Client: The target is thioredoxin from Eimeriidae: MPSQLVKSAQEYDAATQEGTVVVTFFATWNGPSRQIKPFVEEQSNKKEYANFKFVQVDADECPELTEREDVSSMPTLKIYKNGKCIQNLAGANVNTVSECLKKLIQAN

The starting nanobody, numbered sequentially, is: QVQLQESGGGLVQPGGSLRLSCAASGSLSDLIYMGWYRQPPGKQREWVATIRIDGRTKYADSVKGRFAISRDNAKNTVYLQMNDLKPEDTAVYYCNARLRGYRSWGQGTQVTVSS

The predicted pose of the binder on its target:
């Protein structure tokens, strides 16, 4: 399922209210972010993650969100379950994101 | 590191105006944006306005049309022009700067709108 690009705090809150939501905060100038974005998009289209909602936030374009969510390292991955943030991975990379997603499936 | 110093707060009557200043010292070469947040009495800090390094601005709906953010690049200072002030604008106003790799916050300046 293609990821949703969120552009405001209002869209973010609506997107994270229900279910399992994987949020990626990225910055276009950031090398690790440029590596993570296509990887997360590839994961979002896999059958095993079909019940997960994938959301992306350009941290520089959403200062209200970035500061509210205390995002300083890029990229940052956050996992929501029914509106509650259950995981925060600052400075995420391909390996840590992959492990996080696998554990999330197993915990269900 | 970048240090931020707010000034310009004070007591003003409803309908009045104030101009807040946020002077930045230190290296701003990696600056992405600066902005203003406020914390009303007994409430959480909320976003007010942001100005990006390229000059684009964004505002919270509650202040749009009344507040204007601007930046003087030569002085490394960001301003918040606050017009048509209302009692609900009463808060401690904080300046914020985001650079590549870190953020900085000022200490805050009190704005009180009361008759």
């Amino acid at each position: 399922m293609p990821s949703q690009l969120v552009k405001s705090a209002q869209e973010y809150d609506a997107a994270t209210q229900e279910g399992t939501v994987v949020v990626t905060f990225f910055a276009t100038w950031n090398g690790p972010s440029r590596q993570i974005k296509p990887f997360v998009e590839e994961q979002s289209n896999k059958k095993e993650y079909a019940n997960f909602k994938f959301v992306q936030v350009d941290a520089d374009e959403c200062p209200e969100l970035t500061e509210r969510e205390d995002v300083s390292s890029m990229p940052t991955l956050k996992i929501y379950k029914n509106g509650k943030c259950i995981q925060n991975l600052a400075g995420a990379n391909v390996n840590t994101v992959s492990e996080c997603l696998k554990k999330l499936i197993q915990a269900n | 590191q970048v240090q931020l110093q707010e000034s310009g707060g004070g007591l003003v009557q409803p309908g009045g105006s104030l101009r807040l200043s946020c002077a930045a010292s230190g290296s701003l070469s990696d600056l992405i944006y600066m902005g203003w947040y406020r914390q009303p009495p007994g409430k959480q800090r909320e976003w007010v306005a942001t100005i990006r390094i390229d000059g684009r601005t964004k505002y919270a709906d509650s202040v749009k049309g009344r507040f204007a953010i601007s930046r003087d690049n030569a002085k490394n200072t960001v301003y918040l022009q606050m017009n048509d002030l209302k009692p609900e604008d009463t808060a401690v106003y904080y300046c914020n700067a985001r650079l590549r790799g870190y953020r900085s916050w000022g200490q805050g300046t009190q704005v009180t709108v009361s008759s």

Consultant: All structures and effects on binding here are computed, not measured.

Client: The first trial is Ile32Tyr, in the nanobody's CDR1. What happens?

Consultant: It ranks worse than the start, which remains the working design. Ile32 rests against the target's Trp29 and Asp60, whereas the tyrosine variant has no reliable placement. The ring may be too bulky for that spot.

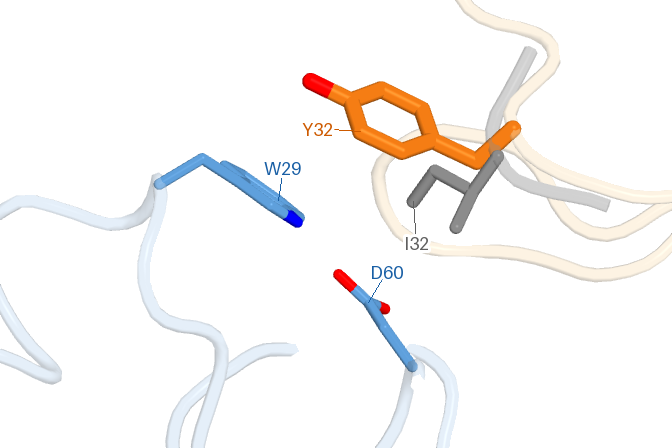
Ile32Tyr on the earlier pose near target Trp29 and Asp60, with the old side chain gray, the new one orange and target residues blue. Each close-up shows one of several predicted models, with close polar atoms joined by dashes; a bond that most other predictions lack is treated as absent in the text.

Client: What about Ile32Val/Arg98Pro?

Consultant: Computed binding goes down, and the pair is dropped. Valine shortens the side chain against Trp29. Proline removes CDR3's Arg98, which forms salt bridges with target Asp60 and Glu67, touches Thr66 and hydrogen-bonds to the Val71 backbone. The new pose is uncertain, and either replacement could be responsible.

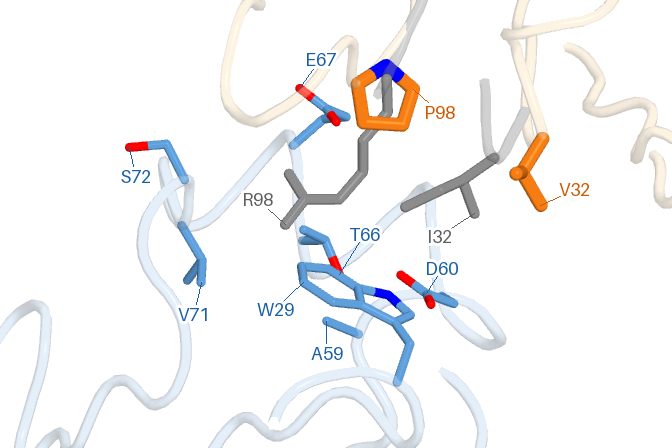
Ile32Val/Arg98Pro on the earlier pose, with target Trp29, Asp60, Thr66, Glu67 and Val71.

Client: How does Arg100Lys/Arg103His fare, in CDR3?

Consultant: This ranks better and becomes the working design. Lys100 lies against target Trp29 as the arginine did, while His103 gives up Arg103's salt bridges to Glu67 and Asp70 and holds no lasting contact.

The nanobody also shifts. Its framework Arg45 now pairs with Glu67, and Trp47 meets Pro63. Its Tyr33 loses contact with both those target residues, and Tyr37 loses a hydrogen bond to the Pro63 backbone. The new seating may explain the gain, but neither replacement can be credited alone.

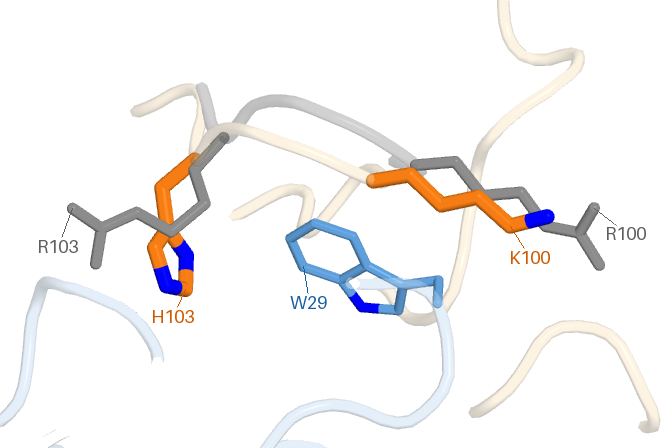
Arg100Lys/Arg103His near target Trp29, with the old binder laid onto the new pose.

Client: And Arg52Gly, in CDR2?

Consultant: It ranks far worse, so Arg52 stays. The arginine hydrogen-bonds to the backbone of target Asp60 and forms a salt bridge with Glu61. Glycine has no side chain to do either, which probably explains why no convincing complex emerges.

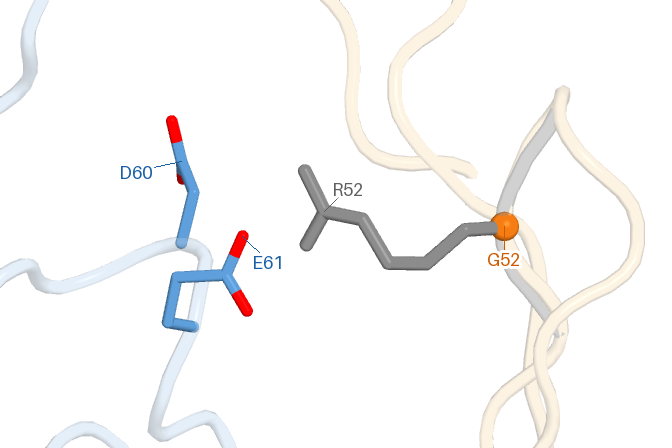
Arg52Gly on the earlier pose, beside target Asp60 and Glu61.

Client: What does Gly101Arg do in CDR3?

Consultant: Computed binding drops sharply, and glycine is retained. Gly101 only grazes target Trp29, and with arginine the nanobody's position becomes uncertain. There may be no room for a long side chain, or the loop may need glycine's backbone freedom.

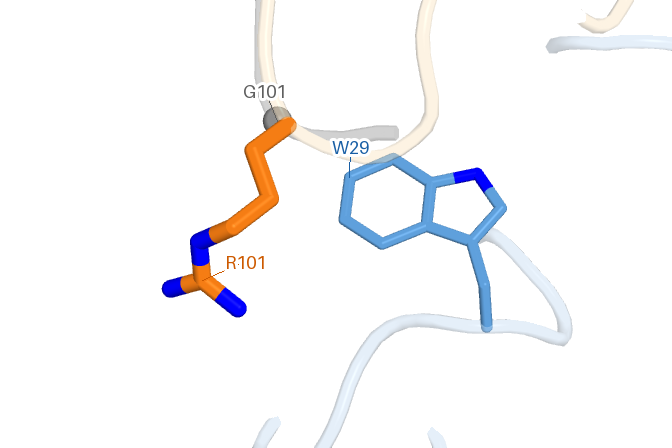
Gly101Arg on the earlier pose, near target Trp29.

Client: Next door, what about Lys100Ser?

Consultant: That ranks much worse and is set aside. Lysine, like the original arginine, has a long carbon stretch to lay against the indole ring of target Trp29. Serine is presumably too short, and the variant finds no dependable pose.

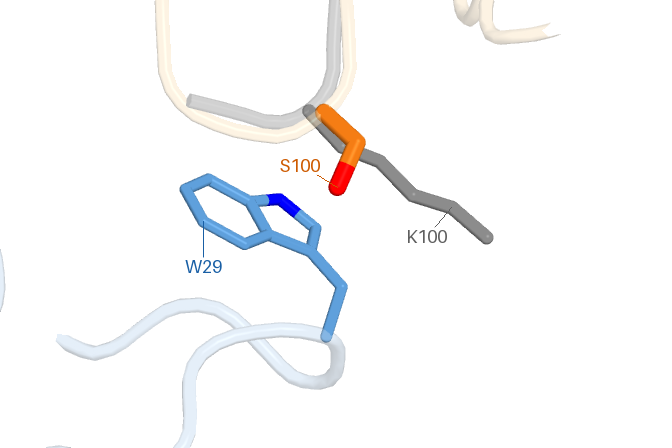
Lys100Ser on the earlier pose, with target Trp29.

Client: How do the CDR2 replacements Thr50Asp/Arg52His come out?

Consultant: Far worse than the working design, which stands. Thr50 brushes target Pro63, and Arg52 holds Asp60 and Glu61, but the variant cannot be placed reliably. It adds a negative charge and removes a positive one near an acidic surface, though this trial cannot separate the effects.

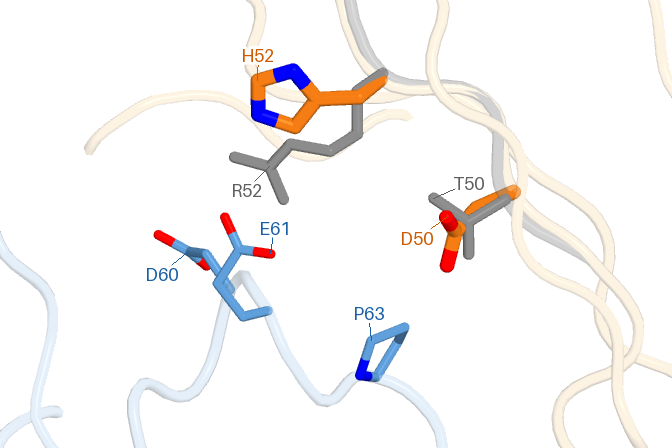
Thr50Asp/Arg52His on the earlier pose, with target Asp60, Glu61 and Pro63.

Client: What happens with Arg56Tyr, also in CDR2?

Consultant: Predicted binding falls steeply, so the arginine remains. Arg56 forms a salt bridge with target Glu61 that neutral tyrosine cannot reproduce. No clear pose results, suggesting that this charge pair helps anchor the loop.

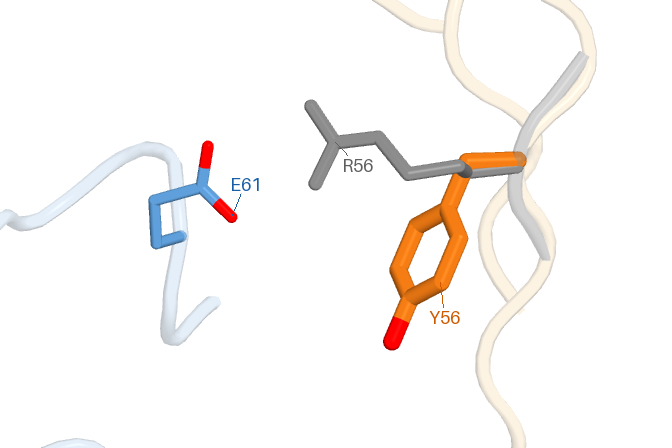
Arg56Tyr on the earlier pose, beside target Glu61.

Client: And Arg52His by itself?

Consultant: It ranks far worse and is discarded, so histidine does harm even without Thr50Asp. Shorter than arginine and mostly uncharged, it may reach neither the target's Asp60 backbone nor Glu61. The placement is again unreliable.

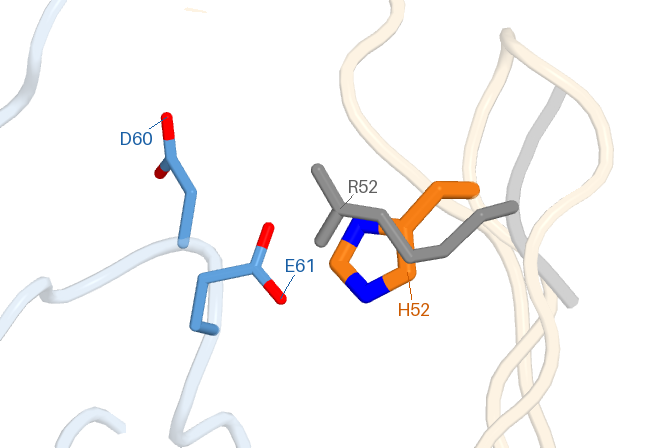
Arg52His, with target Asp60 and Glu61.

Client: How about Gly101Lys?

Consultant: Computed binding goes down a long way, and Gly101 stays. Its light touch on target Trp29 gives way to an unresolved pose, as with arginine. Both replacements are long and positive, so size, charge and backbone shape all remain possible causes.

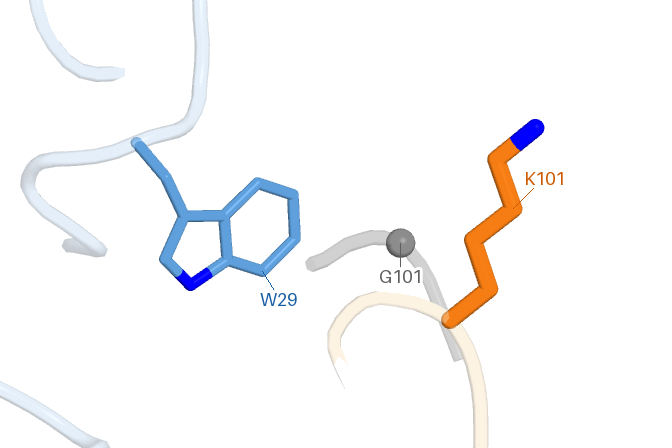
Gly101Lys, near target Trp29.

Client: What comes of Arg52Tyr?

Consultant: Computed binding goes up, and this becomes the working design. Tyr52 keeps the hydrogen bond to the target's Asp60 backbone while giving up the Glu61 salt bridge. The nanobody also closes around target Pro63: Tyr33 and Thr50 rest against it, and Tyr37 regains its backbone hydrogen bond.

Positive charge thus seems dispensable at 52. Arginine and tyrosine share a long reach and a hydrogen-bond donor at the tip, a combination that glycine and histidine lack.

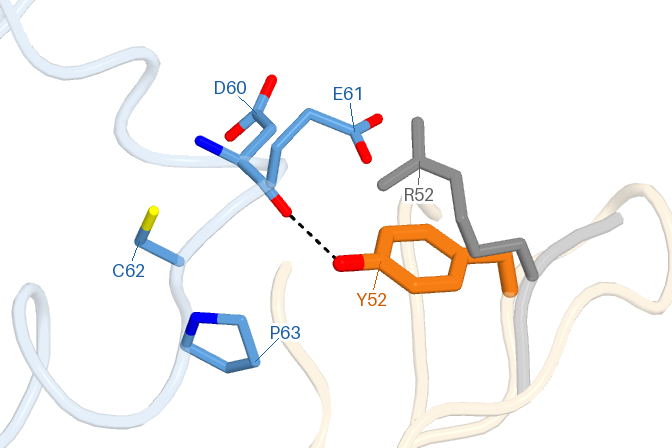
Arg52Tyr, with target Asp60, Glu61, Cys62 and Pro63.

Client: Back in CDR3, what about Arg98Gln?

Consultant: It ranks worse, and Arg98 is kept. The salt bridge to target Asp60 disappears, and the nanobody adopts a different pose, with Gln98 touching and hydrogen-bonding to target Arg68. The charge pair probably helps set the orientation, and the new contacts do not appear to compensate.

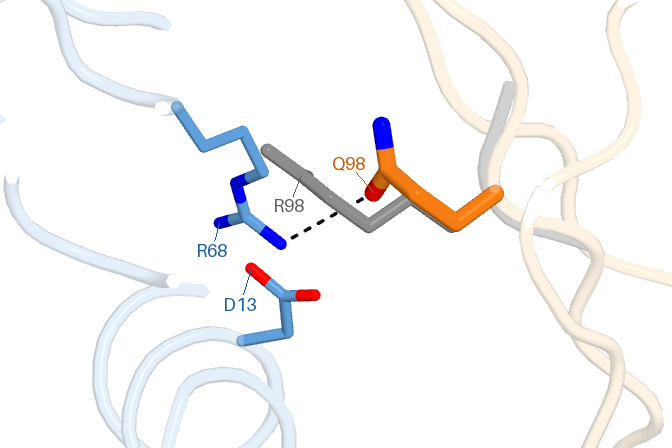
Arg98Gln near target Asp13 and Arg68, with the old binder laid onto the new pose.

Client: How does Tyr52Asp do?

Consultant: Much worse in the ranking, so tyrosine stays. Aspartate is short and normally cannot donate the hydrogen bond that Tyr52 makes to the target's Asp60 backbone. It also brings negative charge toward Asp60 and Glu61, and repulsion may contribute to the lack of a settled pose.

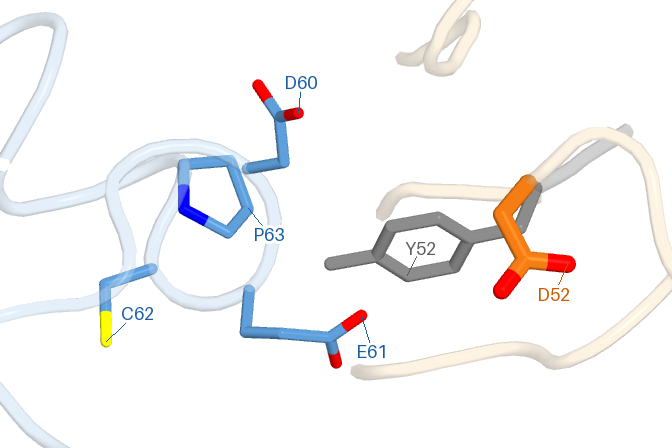
Tyr52Asp on the earlier pose, with target Asp60, Glu61 and Pro63.

Client: And Ile32Lys, in CDR1?

Consultant: Predicted binding drops heavily, and the replacement is rejected. Ile32 fits against target Trp29 and Asp60. Although lysine could in principle pair with that aspartate, no trustworthy pose appears. Taken with the tyrosine result, this suggests a preference for a compact hydrophobic side chain.

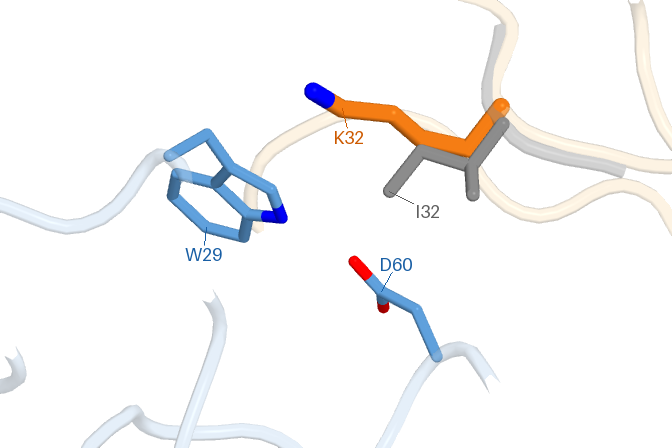
Ile32Lys on the earlier pose, with target Trp29 and Asp60.

Client: What does Tyr102Arg do in CDR3?

Consultant: It ranks better and joins the working design. Neither residue makes a persistent contact with the target, so contacts do not explain the gain. Longer-range attraction to the acidic surface, or an effect on loop shape, is possible.

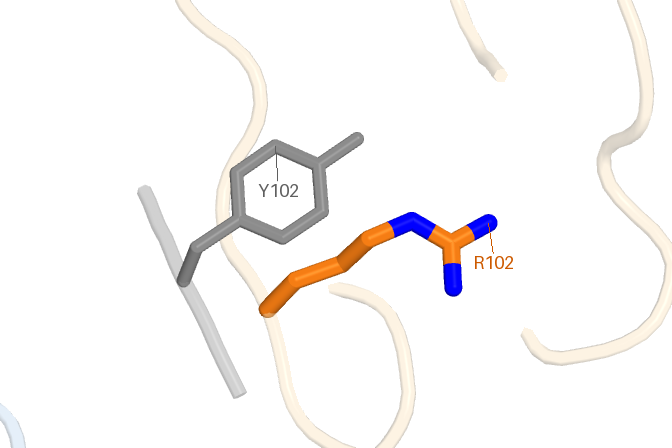
Tyr102Arg, with no target residue close enough to be drawn.

Client: With Arg102 in place, how does Tyr52Asp fare?

Consultant: It again ranks far worse and is left out. Here Tyr52 both hydrogen-bonds to the target's Asp60 backbone and leans on Glu61, while the aspartate variant has no credible placement. Extra positive charge in CDR3 does not rescue it.

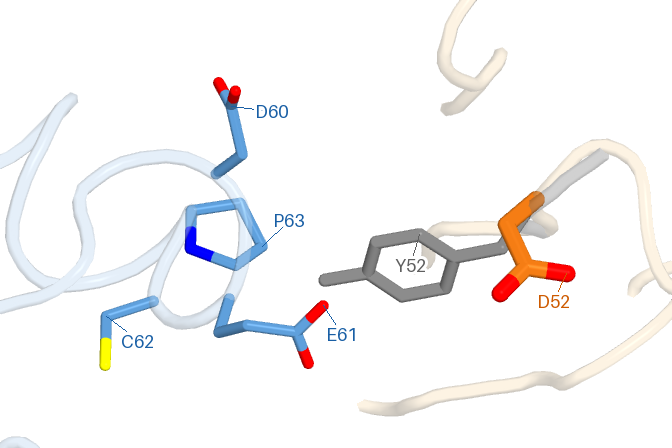
Tyr52Asp on the earlier pose, beside target Asp60, Glu61, Cys62 and Pro63.

Client: What about Thr50Ser, in CDR2?

Consultant: Computed binding rises, and serine enters the working design. Both residues only skim target Pro63, and the nanobody's Tyr33 loses a contact with Asp60, so the contacts offer no clear reason. Removing a methyl group may ease the fit slightly.

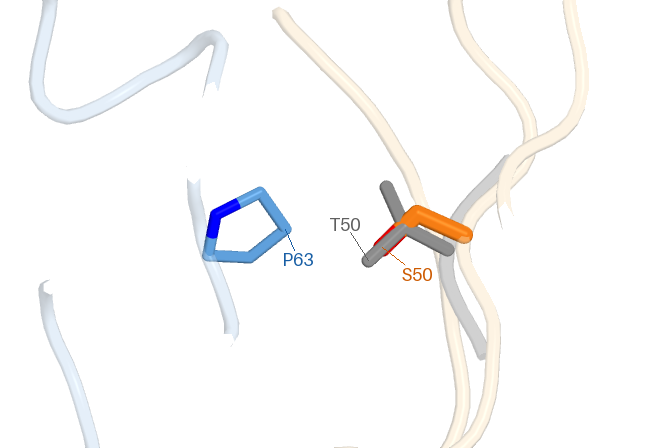
Thr50Ser, beside target Pro63.

Client: And Ile53Thr, in the same loop?

Consultant: The ranking is about the same, so Ile53 stays. Neither side chain engages the target steadily, which is consistent with a swap from hydrophobic to polar making little difference.

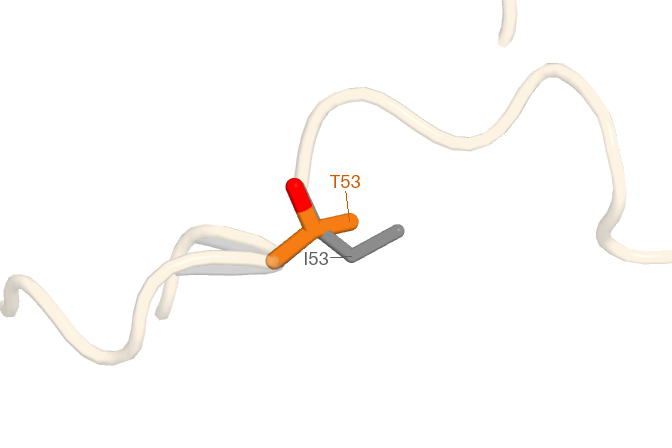
Ile53Thr, with no target residue near enough to be shown.

Client: Which design is best overall?

Consultant: The one carrying Thr50Ser/Arg52Tyr/Arg100Lys/Tyr102Arg/Arg103His. It ranks far better than the start, and its interface is predicted with confidence.

Its sequence is: QVQLQESGGGLVQPGGSLRLSCAASGSLSDLIYMGWYRQPPGKQREWVASIYIDGRTKYADSVKGRFAISRDNAKNTVYLQMNDLKPEDTAVYYCNARLKGRHSWGQGTQVTVSS

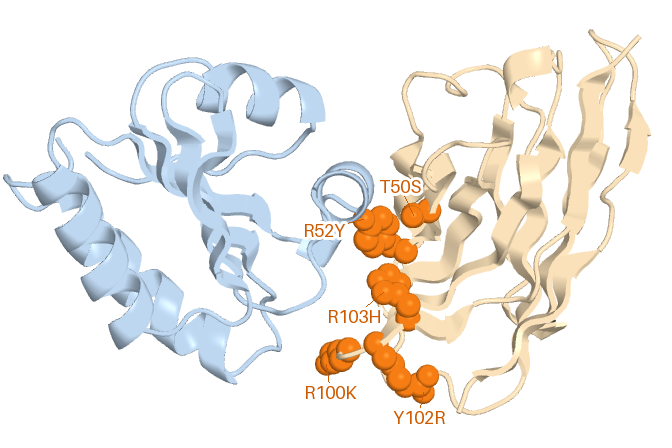
The final complex, with the target pale blue, the binder pale orange and the side chains that differ from the start as orange spheres.

Client: What does this target want from a binder?

Consultant: The predictions favor positive side chains placed against its acidic helical surface. The nanobody's Arg98 pairs with target Asp60, Arg56 and Lys58 with Glu61, and Arg45 with Glu67. Neutral replacements at 56 and 98 both rank worse. At 52, the preference seems to be for a long hydrogen-bond donor that reaches the Asp60 backbone, with tyrosine ahead of arginine.

Close packing completes the modelled interface. The nanobody's Tyr33 and Trp47 cover target Pro63, with Trp47 also meeting Glu64 and Tyr37 meeting Glu67. Compact Ile32 sits against Asp60, and the long chain of Lys100 against Trp29. Serine at 50 and arginine at 102 are also favored, for less clear reasons.

The predictions argue against glycine, histidine or aspartate at 52, tyrosine or lysine at 32, and shortening 100 to serine. Positive charge is not welcome everywhere, either: at 101, glycine ranks far ahead of both arginine and lysine.